User: What surface does this nanobody cover on its target, a bacterial carrier domain-containing protein?

Target: MDLEKKMELLSELLELEISDFSPETNLDDLEEWDSLAAISYVVMMDEEFGIVANPDDIKKFKTIQDILDTMN

Starting nanobody: QVQLQESGGGLVQAGGSLRLSCAASERISSFKAMGWYRQAPGKEREFVATILRSGRTIYADSVKGRFTISRDNAKNTVYLQMNSLKPEDTAVYYCAALLRRDGRYSFYWGQGTQVTVSS

Computed backbone of the complex, before any changes:
């Protein structure tokens, strides 16, 4: 899956426009990245990538790039 | 709108068990996930357990091995079996459902049911 598609998925998950964030964006600066987004991320990973993720594990992520690196 | 109704809370001694139920107003097979969150006084709401549409289950580390989430699609109901309860499990337990439509993730919440675990 290419970067453009991954960014589109994250835009939908976070309810942000593509222009509102970048791979370098710090997750601590995004109010949209909260515990509910964590479950949405788990659902996205299961449905799009077939990967089992745990909401508690995402607390290690610091930037959007960290999320992108898991979307394989 | 989706409506969720929790039941089964109450007072129980440490080491005891409770089973929570959450009845939904719509078919639960249409939800991406259903699950349980809890909030103790003065604390943030925290994740407890979820069951995905696929049937996969995910638990917070603090409840693994003690709590079991399950569902009955015919009754539109999700359950949380809570065993080996501890005083720190005392909280209001909320049922939540996640729906995705047109690329939007929307959460729906029940009113909550109190669980109190006494020592």
């Amino acid at each position: 899956m290419d970067l453009e598609k991954k960014m589109e998925l994250l835009s939908e998950l976070l309810e942000l426009e593509i222009s509102d964030f970048s791979p370098e964006t710090n997750l601590d600066d995004l109010e949209e990245w909260d515990s509910l987004a964590a479950i949405s991320y788990v659902v996205m990973m299961d449905e799009e990538f077939g990967i089992v993720a745990n909401p508690d594990d995402i607390k290690k992520f610091k930037t959007i790039q960290d999320i992108l690196d898991t979307m394989n | 709108q989706v409506q969720l109704q929790e039941s089964g809370g109450g007072l129980v001694q440490a080491g005891g068990s409770l089973r929570l139920s959450c009845a939904a107003s719509e078919r639960i097979s249409s939800f991406k996930a259903m699950g349980w969150y809890r909030q103790a006084p003065g604390k943030e709401r925290e994740f407890v357990a979820t069951i995905l549409r696929s049937g996969r289950t995910i638990y917070a580390d603090s409840v693994k091995g003690r709590f079991t989430i399950s569902r009955d699609n015919a009754k539109n109901t999700v359950y949380l079996q809570m065993n080996s309860l501890k005083p720190e499990d005392t909280a209001v337990y909320y049922c939540a459902a996640l729906l995705r439509r047109d690329g939007r993730y929307s959460f729906y919440w029940g009113q909550g049911t109190q669980v109190t675990v006494s020592s």

Reply: It covers a mostly helical face, where the target's hydrophobic Leu36, Ile39, Val42 and Val43 are bordered by acidic Glu12, Glu15, Asp46 and Glu47. Numbering is sequential along each chain. All structures and binding effects here are computed, not measured.

User: The first trial changes binder arginine 53 to tryptophan, in CDR2. Does its salt bridge with target Glu47 matter?

Reply: Predicted binding is about the same, so the starting design remains the running best. Tryptophan finds no stable partner, but binder Arg100 picks up Glu47, which may compensate.

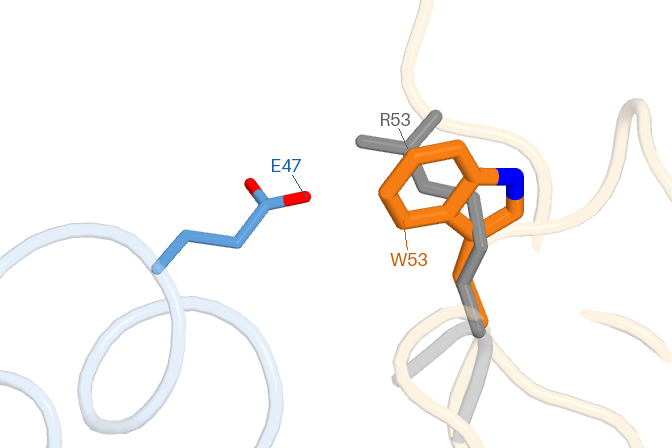
Arginine 53 to tryptophan beside target Glu47, with the old side chain gray, the new one orange and the target blue. Only one of the repeated predictions is pictured each time, with dashes for its possible hydrogen bonds; a bond that most other predictions lack is treated as absent in the text.

User: What about serine 54 to aspartate, arginine 56 to tyrosine, arginine 100 to methionine and glycine 103 to aspartate? Ser54 grazes target Asp46, Arg56 pairs with Asp46 and rests on Val52, Arg100 pairs with target Glu12, and Gly103 grazes it.

Reply: The set is level by the score and is not kept. Both salt bridges go. Asp54 sits near target Asp46's like charge, Tyr56 keeps Val52, Met100 has no lasting contact and Asp103 grazes Glu12. Added packing by binder Tyr37 and Leu98 may offset the losses.

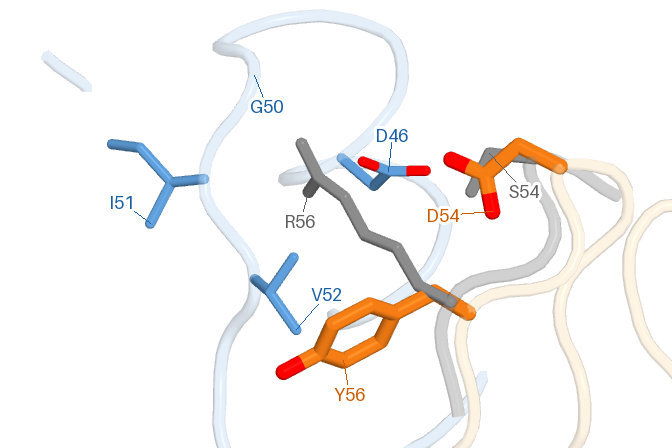
Arginine 56 to tyrosine and serine 54 to aspartate, near target Asp46 and Val52.

User: And alanine 33 to isoleucine? This CDR1 residue just brushes target Val43.

Reply: It is predicted to bind far worse, and no reliable complex emerges. There is probably too little room for a branched side chain.

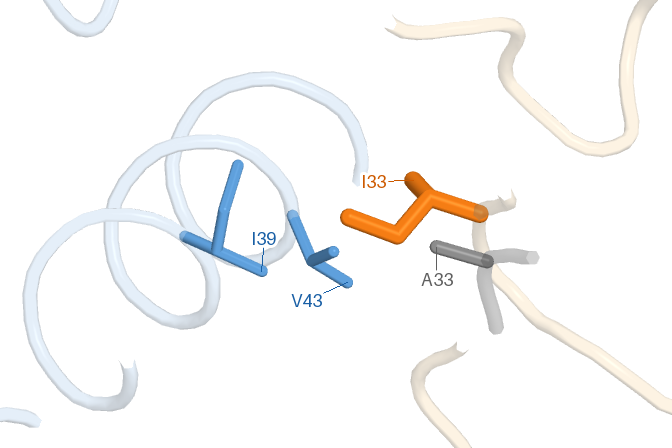
Alanine 33 to isoleucine, near target Ile39 and Val43.

User: What happens with leucine 98 to aspartate, where CDR3 lies against target Ile39 and Val43?

Reply: That is expected to hurt. The binder's placement becomes uncertain, plausibly because burying a charge against hydrophobic residues is costly.

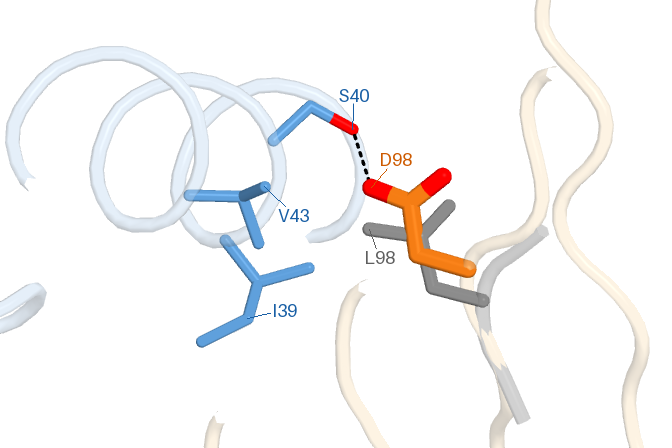
Leucine 98 to aspartate, near target Ile39, Ser40 and Val43.

User: Next come leucine 52 to asparagine, glycine 103 to serine, arginine 104 to lysine and tyrosine 105 to asparagine. On the target, Leu52 meets Val42 and Asp46, Gly103 grazes Glu12, Arg104 pairs with Glu15, and Tyr105 covers Leu13 and Ser40.

Reply: The combination is inferior by the score, with no dependable pose. Replacing leucine and tyrosine with small polar residues may cost packing, but no substitution is isolated.

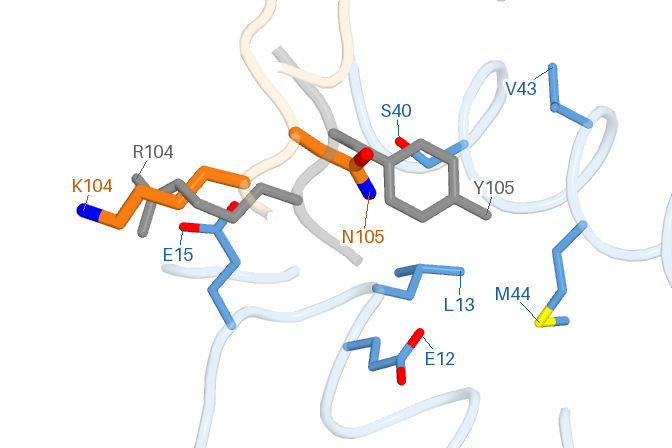
Tyrosine 105 to asparagine and arginine 104 to lysine, near target Leu13, Glu15 and Ser40.

User: How about tyrosine 59 to phenylalanine, in CDR2? The tyrosine only skims target Asn54.

Reply: It is expected to make little difference and is not adopted. Phenylalanine skims the same residue, suggesting the hydroxyl adds little.

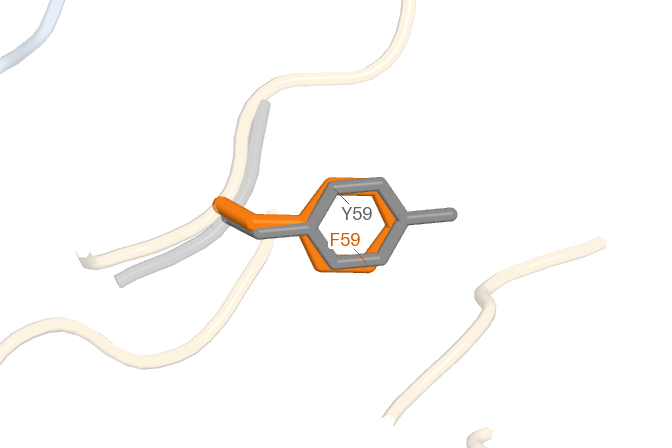
Tyrosine 59 to phenylalanine, with no target residue close enough to draw.

User: And arginine 101 to alanine? This CDR3 arginine has no consistent target contact.

Reply: The design is predicted to bind better and becomes the running best. Alanine has no partner either, but binder Arg100 gains a salt bridge with target Glu47 and Ile58 reaches target Val42, while Arg56 loses packing against target Asp46. The benefit may be indirect, through how the loop settles.

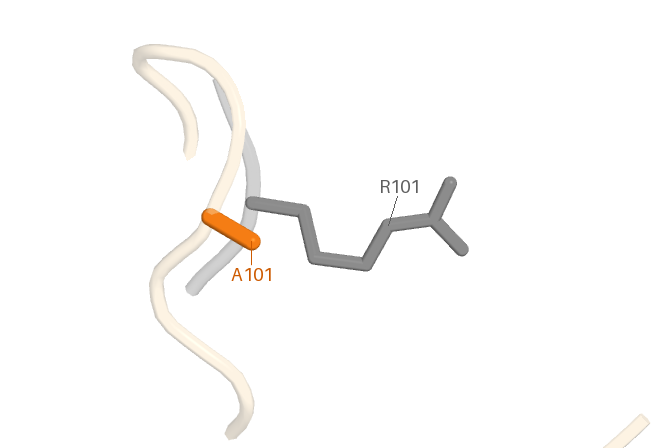
Arginine 101 to alanine, with no target residue within drawing range.

User: With Ala101 carried forward, what does arginine 56 to lysine do? Arginine pairs with target Asp46 and leans on Val52.

Reply: The two are comparable by the score, so arginine stays. Lysine, also long and positive, preserves both interactions.

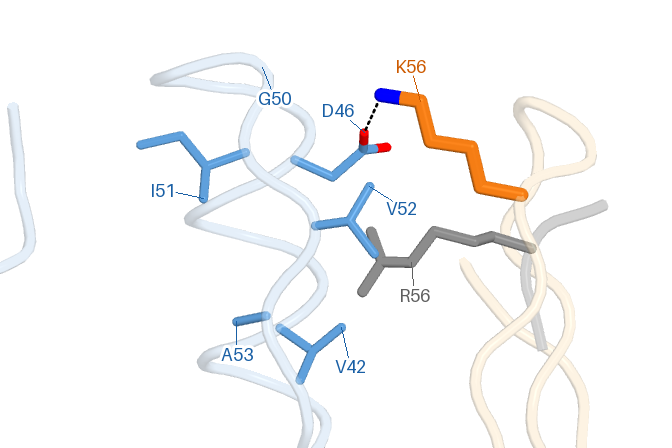
Arginine 56 to lysine, near target Asp46 and Val52.

User: What of leucine 52 to methionine, where CDR2 presses against target Asp46?

Reply: Predicted binding is worse. Methionine reaches target Val42 and Val43 as well as Asp46, while binder Ile58 loses Val42. These contacts do not clearly explain the decline.

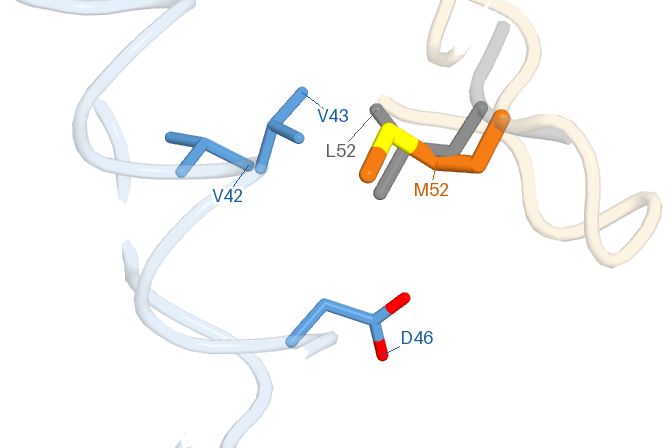
Leucine 52 to methionine, near target Val42, Val43 and Asp46.

User: And lysine 32 to leucine, in CDR1? Lysine lies along target Val43 and Glu47, forming a salt bridge with the latter.

Reply: No real change in binding is predicted, and lysine stays. Leucine keeps the packing without the charge, so that salt bridge appears dispensable.

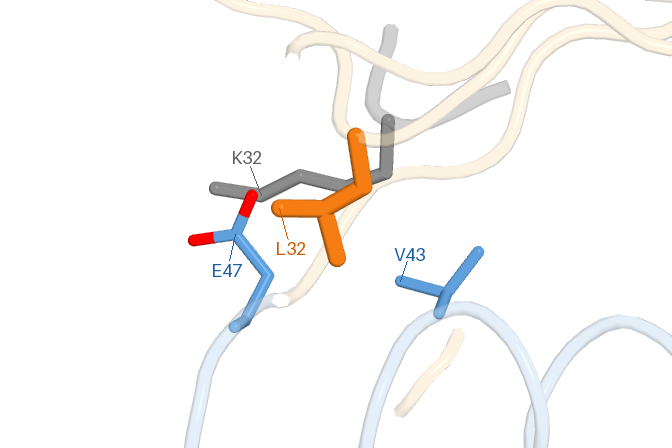
Lysine 32 to leucine, near target Val43 and Glu47.

User: Another trial combines serine 54 to threonine, arginine 56 to leucine, tyrosine 59 to histidine and tyrosine 105 to methionine. On the target, Ser54 grazes Asp46, Arg56 holds Asp46 and Val52, Tyr59 has no regular partner, and Tyr105 spans Glu12, Leu13, Ser40 and Val43.

Reply: Together they are expected to hurt. Thr54 and His59 alter little, Leu56 keeps only target Val52, and Met105 merely brushes target Glu15 and Val43. Binder Arg100 also loses target Glu47 and Glu48. Losing the broad ring at 105 is one plausible cause.

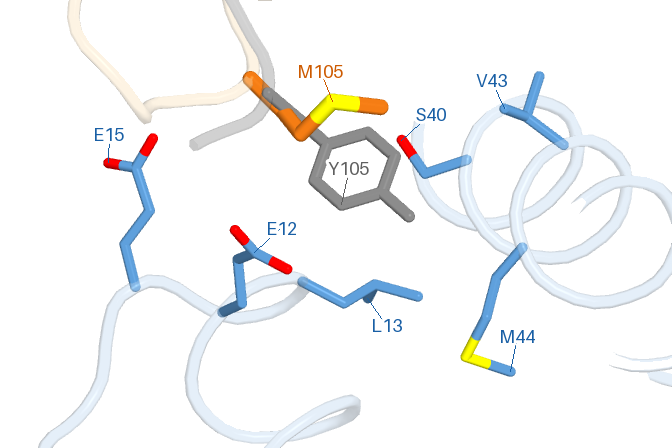
Tyrosine 105 to methionine, near target Glu12, Leu13, Ser40 and Val43.

User: What about threonine 50 to serine, arginine 100 to lysine, tyrosine 105 to glycine and phenylalanine 107 to tyrosine? Thr50 meets target Ile39, Arg100 bridges target Glu12, Glu47 and Glu48, Tyr105 covers the same patch, and Phe107 meets target Leu36.

Reply: This variant is predicted to bind worse. Ser50 and Lys100 hold no contacts and Gly105 only skims target Glu15, although Tyr107 covers target Leu36 and Ile39. Lost packing and lost charge pairing could both contribute.

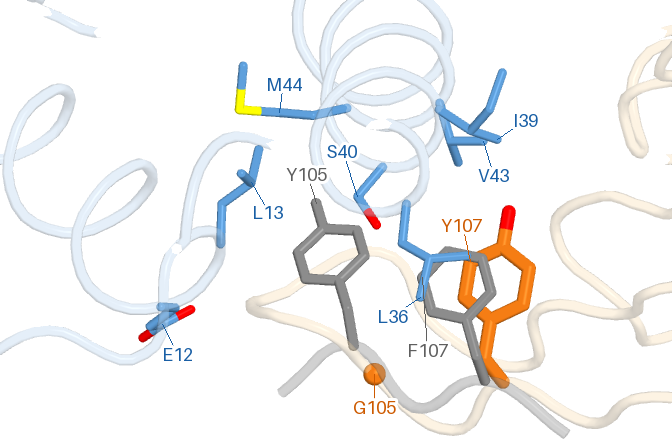
Tyrosine 105 to glycine and phenylalanine 107 to tyrosine, near target Leu13, Leu36 and Ile39.

User: And alanine 33 to valine, threonine 50 to serine, arginine 56 to lysine and glycine 103 to proline? On the target, Ala33 brushes Val43, Thr50 meets Ile39, Arg56 holds Asp46 and Val52, and Gly103 grazes Glu12.

Reply: By the score it is far inferior, and the binder cannot be placed confidently. Lys56 alone is neutral, so suspicion falls on the others. Valine may crowd position 33 as isoleucine seems to, and proline may distort CDR3.

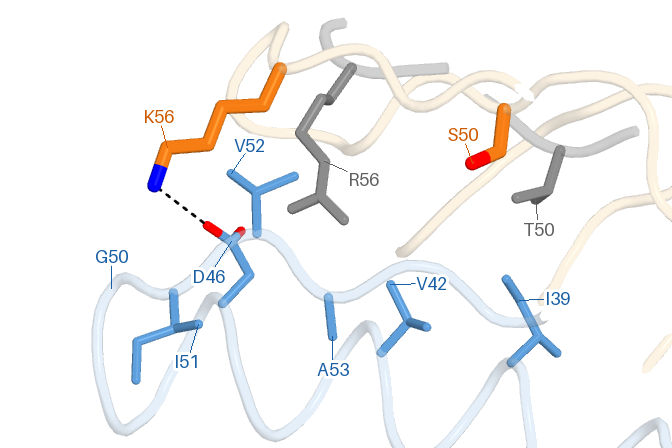
Arginine 56 to lysine and threonine 50 to serine, near target Ile39, Asp46 and Val52.

User: How do methionine 34 to valine, arginine 56 to asparagine, isoleucine 58 to valine and aspartate 102 to arginine fare? Met34 and Asp102 lack stable contacts, Arg56 holds target Asp46 and Val52, and Ile58 meets target Val42 and Pro55.

Reply: The set is superior by the score, and all four join the running best. Asn56 keeps target Val52 without the salt bridge, Val58 rests on target Asn54 and Pro55, and binder Ser54 gains a hydrogen bond to target Asp46. Val34 and Arg102 stay unengaged. Shorter side chains may seat CDR2 better, but the credit cannot be divided.

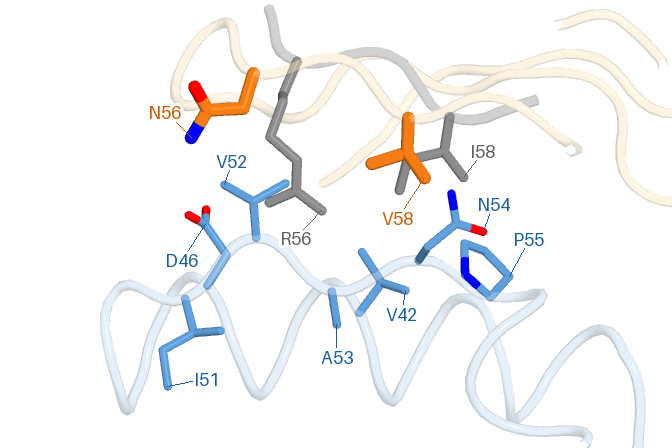
Isoleucine 58 to valine and arginine 56 to asparagine, near target Asp46, Val52, Asn54 and Pro55.

User: Next are lysine 32 to isoleucine, leucine 98 to glutamine, tyrosine 105 to asparagine and phenylalanine 107 to methionine. On the target, Lys32 holds Val43 and Glu47, Leu98 meets Val43, Tyr105 spans its patch around Leu13, and Phe107 covers Leu36 and Ile39.

Reply: Worse binding is predicted. Ile32 keeps its packing, but Gln98 and Asn105 make only glancing contact, Met107 disengages, and binder Arg100 loses its salt bridges. Thinner cover over the hydrophobic face is a likely reason.

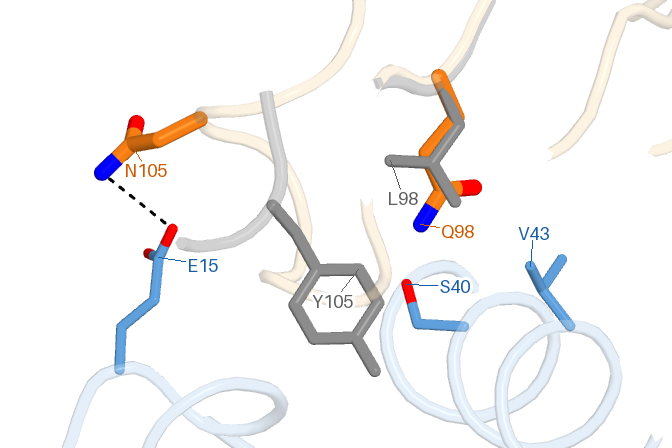
Tyrosine 105 to asparagine and leucine 98 to glutamine, near target Glu15, Ser40 and Val43, with the old binder laid onto the new pose.

User: What about lysine 32 to asparagine? Lysine still lies against target Val43 and pairs with Glu47.

Reply: This is expected to help greatly, giving a new running best. Asparagine packs against both residues and hydrogen-bonds to Glu47. Binder Arg53 gains a salt bridge with Glu47, and Arg100 settles against target Glu48. Since leucine is neutral in an earlier background, removing the charge seems insufficient; a short polar group may engage Glu47 while leaving room for the arginines.

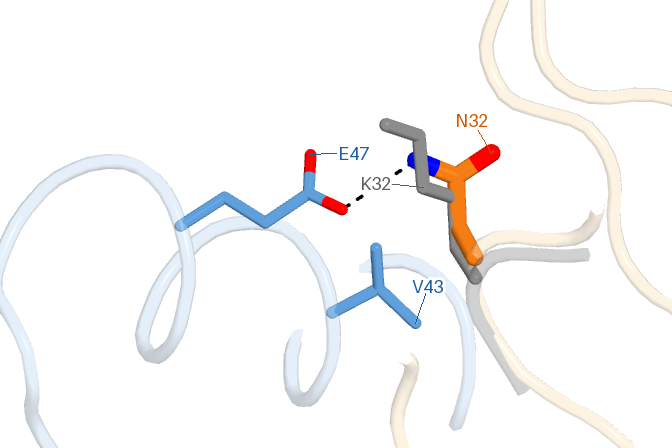
Lysine 32 to asparagine, near target Val43 and Glu47.

User: And leucine 98 to tyrosine? Leucine now sits on target Ile39 and Val43.

Reply: Tyrosine is inferior by the score, so leucine stays. The ring keeps both contacts and hydrogen-bonds to target Ser40, but binder Arg104 loses target Glu15 and Tyr105 loses target Val43. Its bulk may displace its CDR3 neighbours.

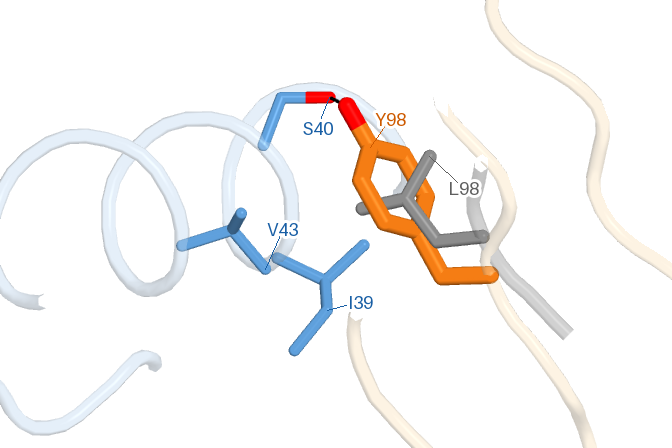
Leucine 98 to tyrosine, near target Ile39, Ser40 and Val43.

User: Which design is best overall?

Reply: The one carrying Asn32, Val34, Asn56, Val58, Ala101 and Arg102. It is predicted to bind far better than the start, with a confidently modelled interface.

Final nanobody: QVQLQESGGGLVQAGGSLRLSCAASERISSFNAVGWYRQAPGKEREFVATILRSGNTVYADSVKGRFTISRDNAKNTVYLQMNSLKPEDTAVYYCAALLRARGRYSFYWGQGTQVTVSS

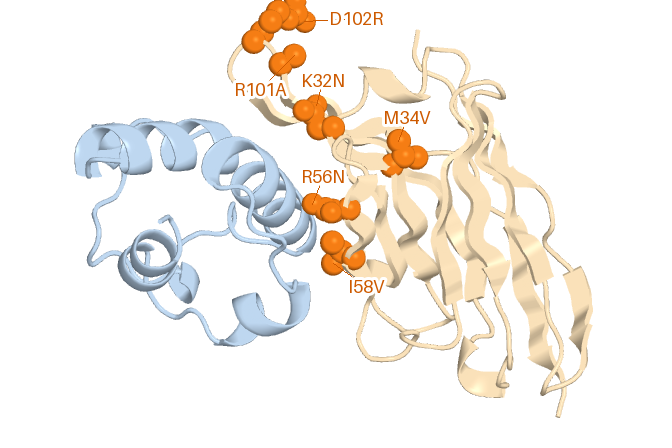
The final complex, with the target pale blue, the binder pale orange and side chains that differ from the start as orange spheres.

User: What does this target want from a binder?

Reply: The predictions favor hydrophobic cover for target Leu36, Ile39, Val42 and Val43, supplied by binder Leu52, Leu98 and Phe107 with framework Tyr37, Phe47 and Trp109. They also favor the broad ring of Tyr105, though it is only ever replaced alongside other residues.

At the acidic border, they favor short hydrogen-bonding side chains: Asn32 for target Glu47, and Ser54 and Asn56 for target Asp46. Binder Arg53, Arg100 and Arg104 pair with the target's glutamates, although not every salt bridge appears necessary.

They argue against enlarging binder Ala33, putting charge or extra bulk at 98, using methionine at 52, or giving up the ring at 105.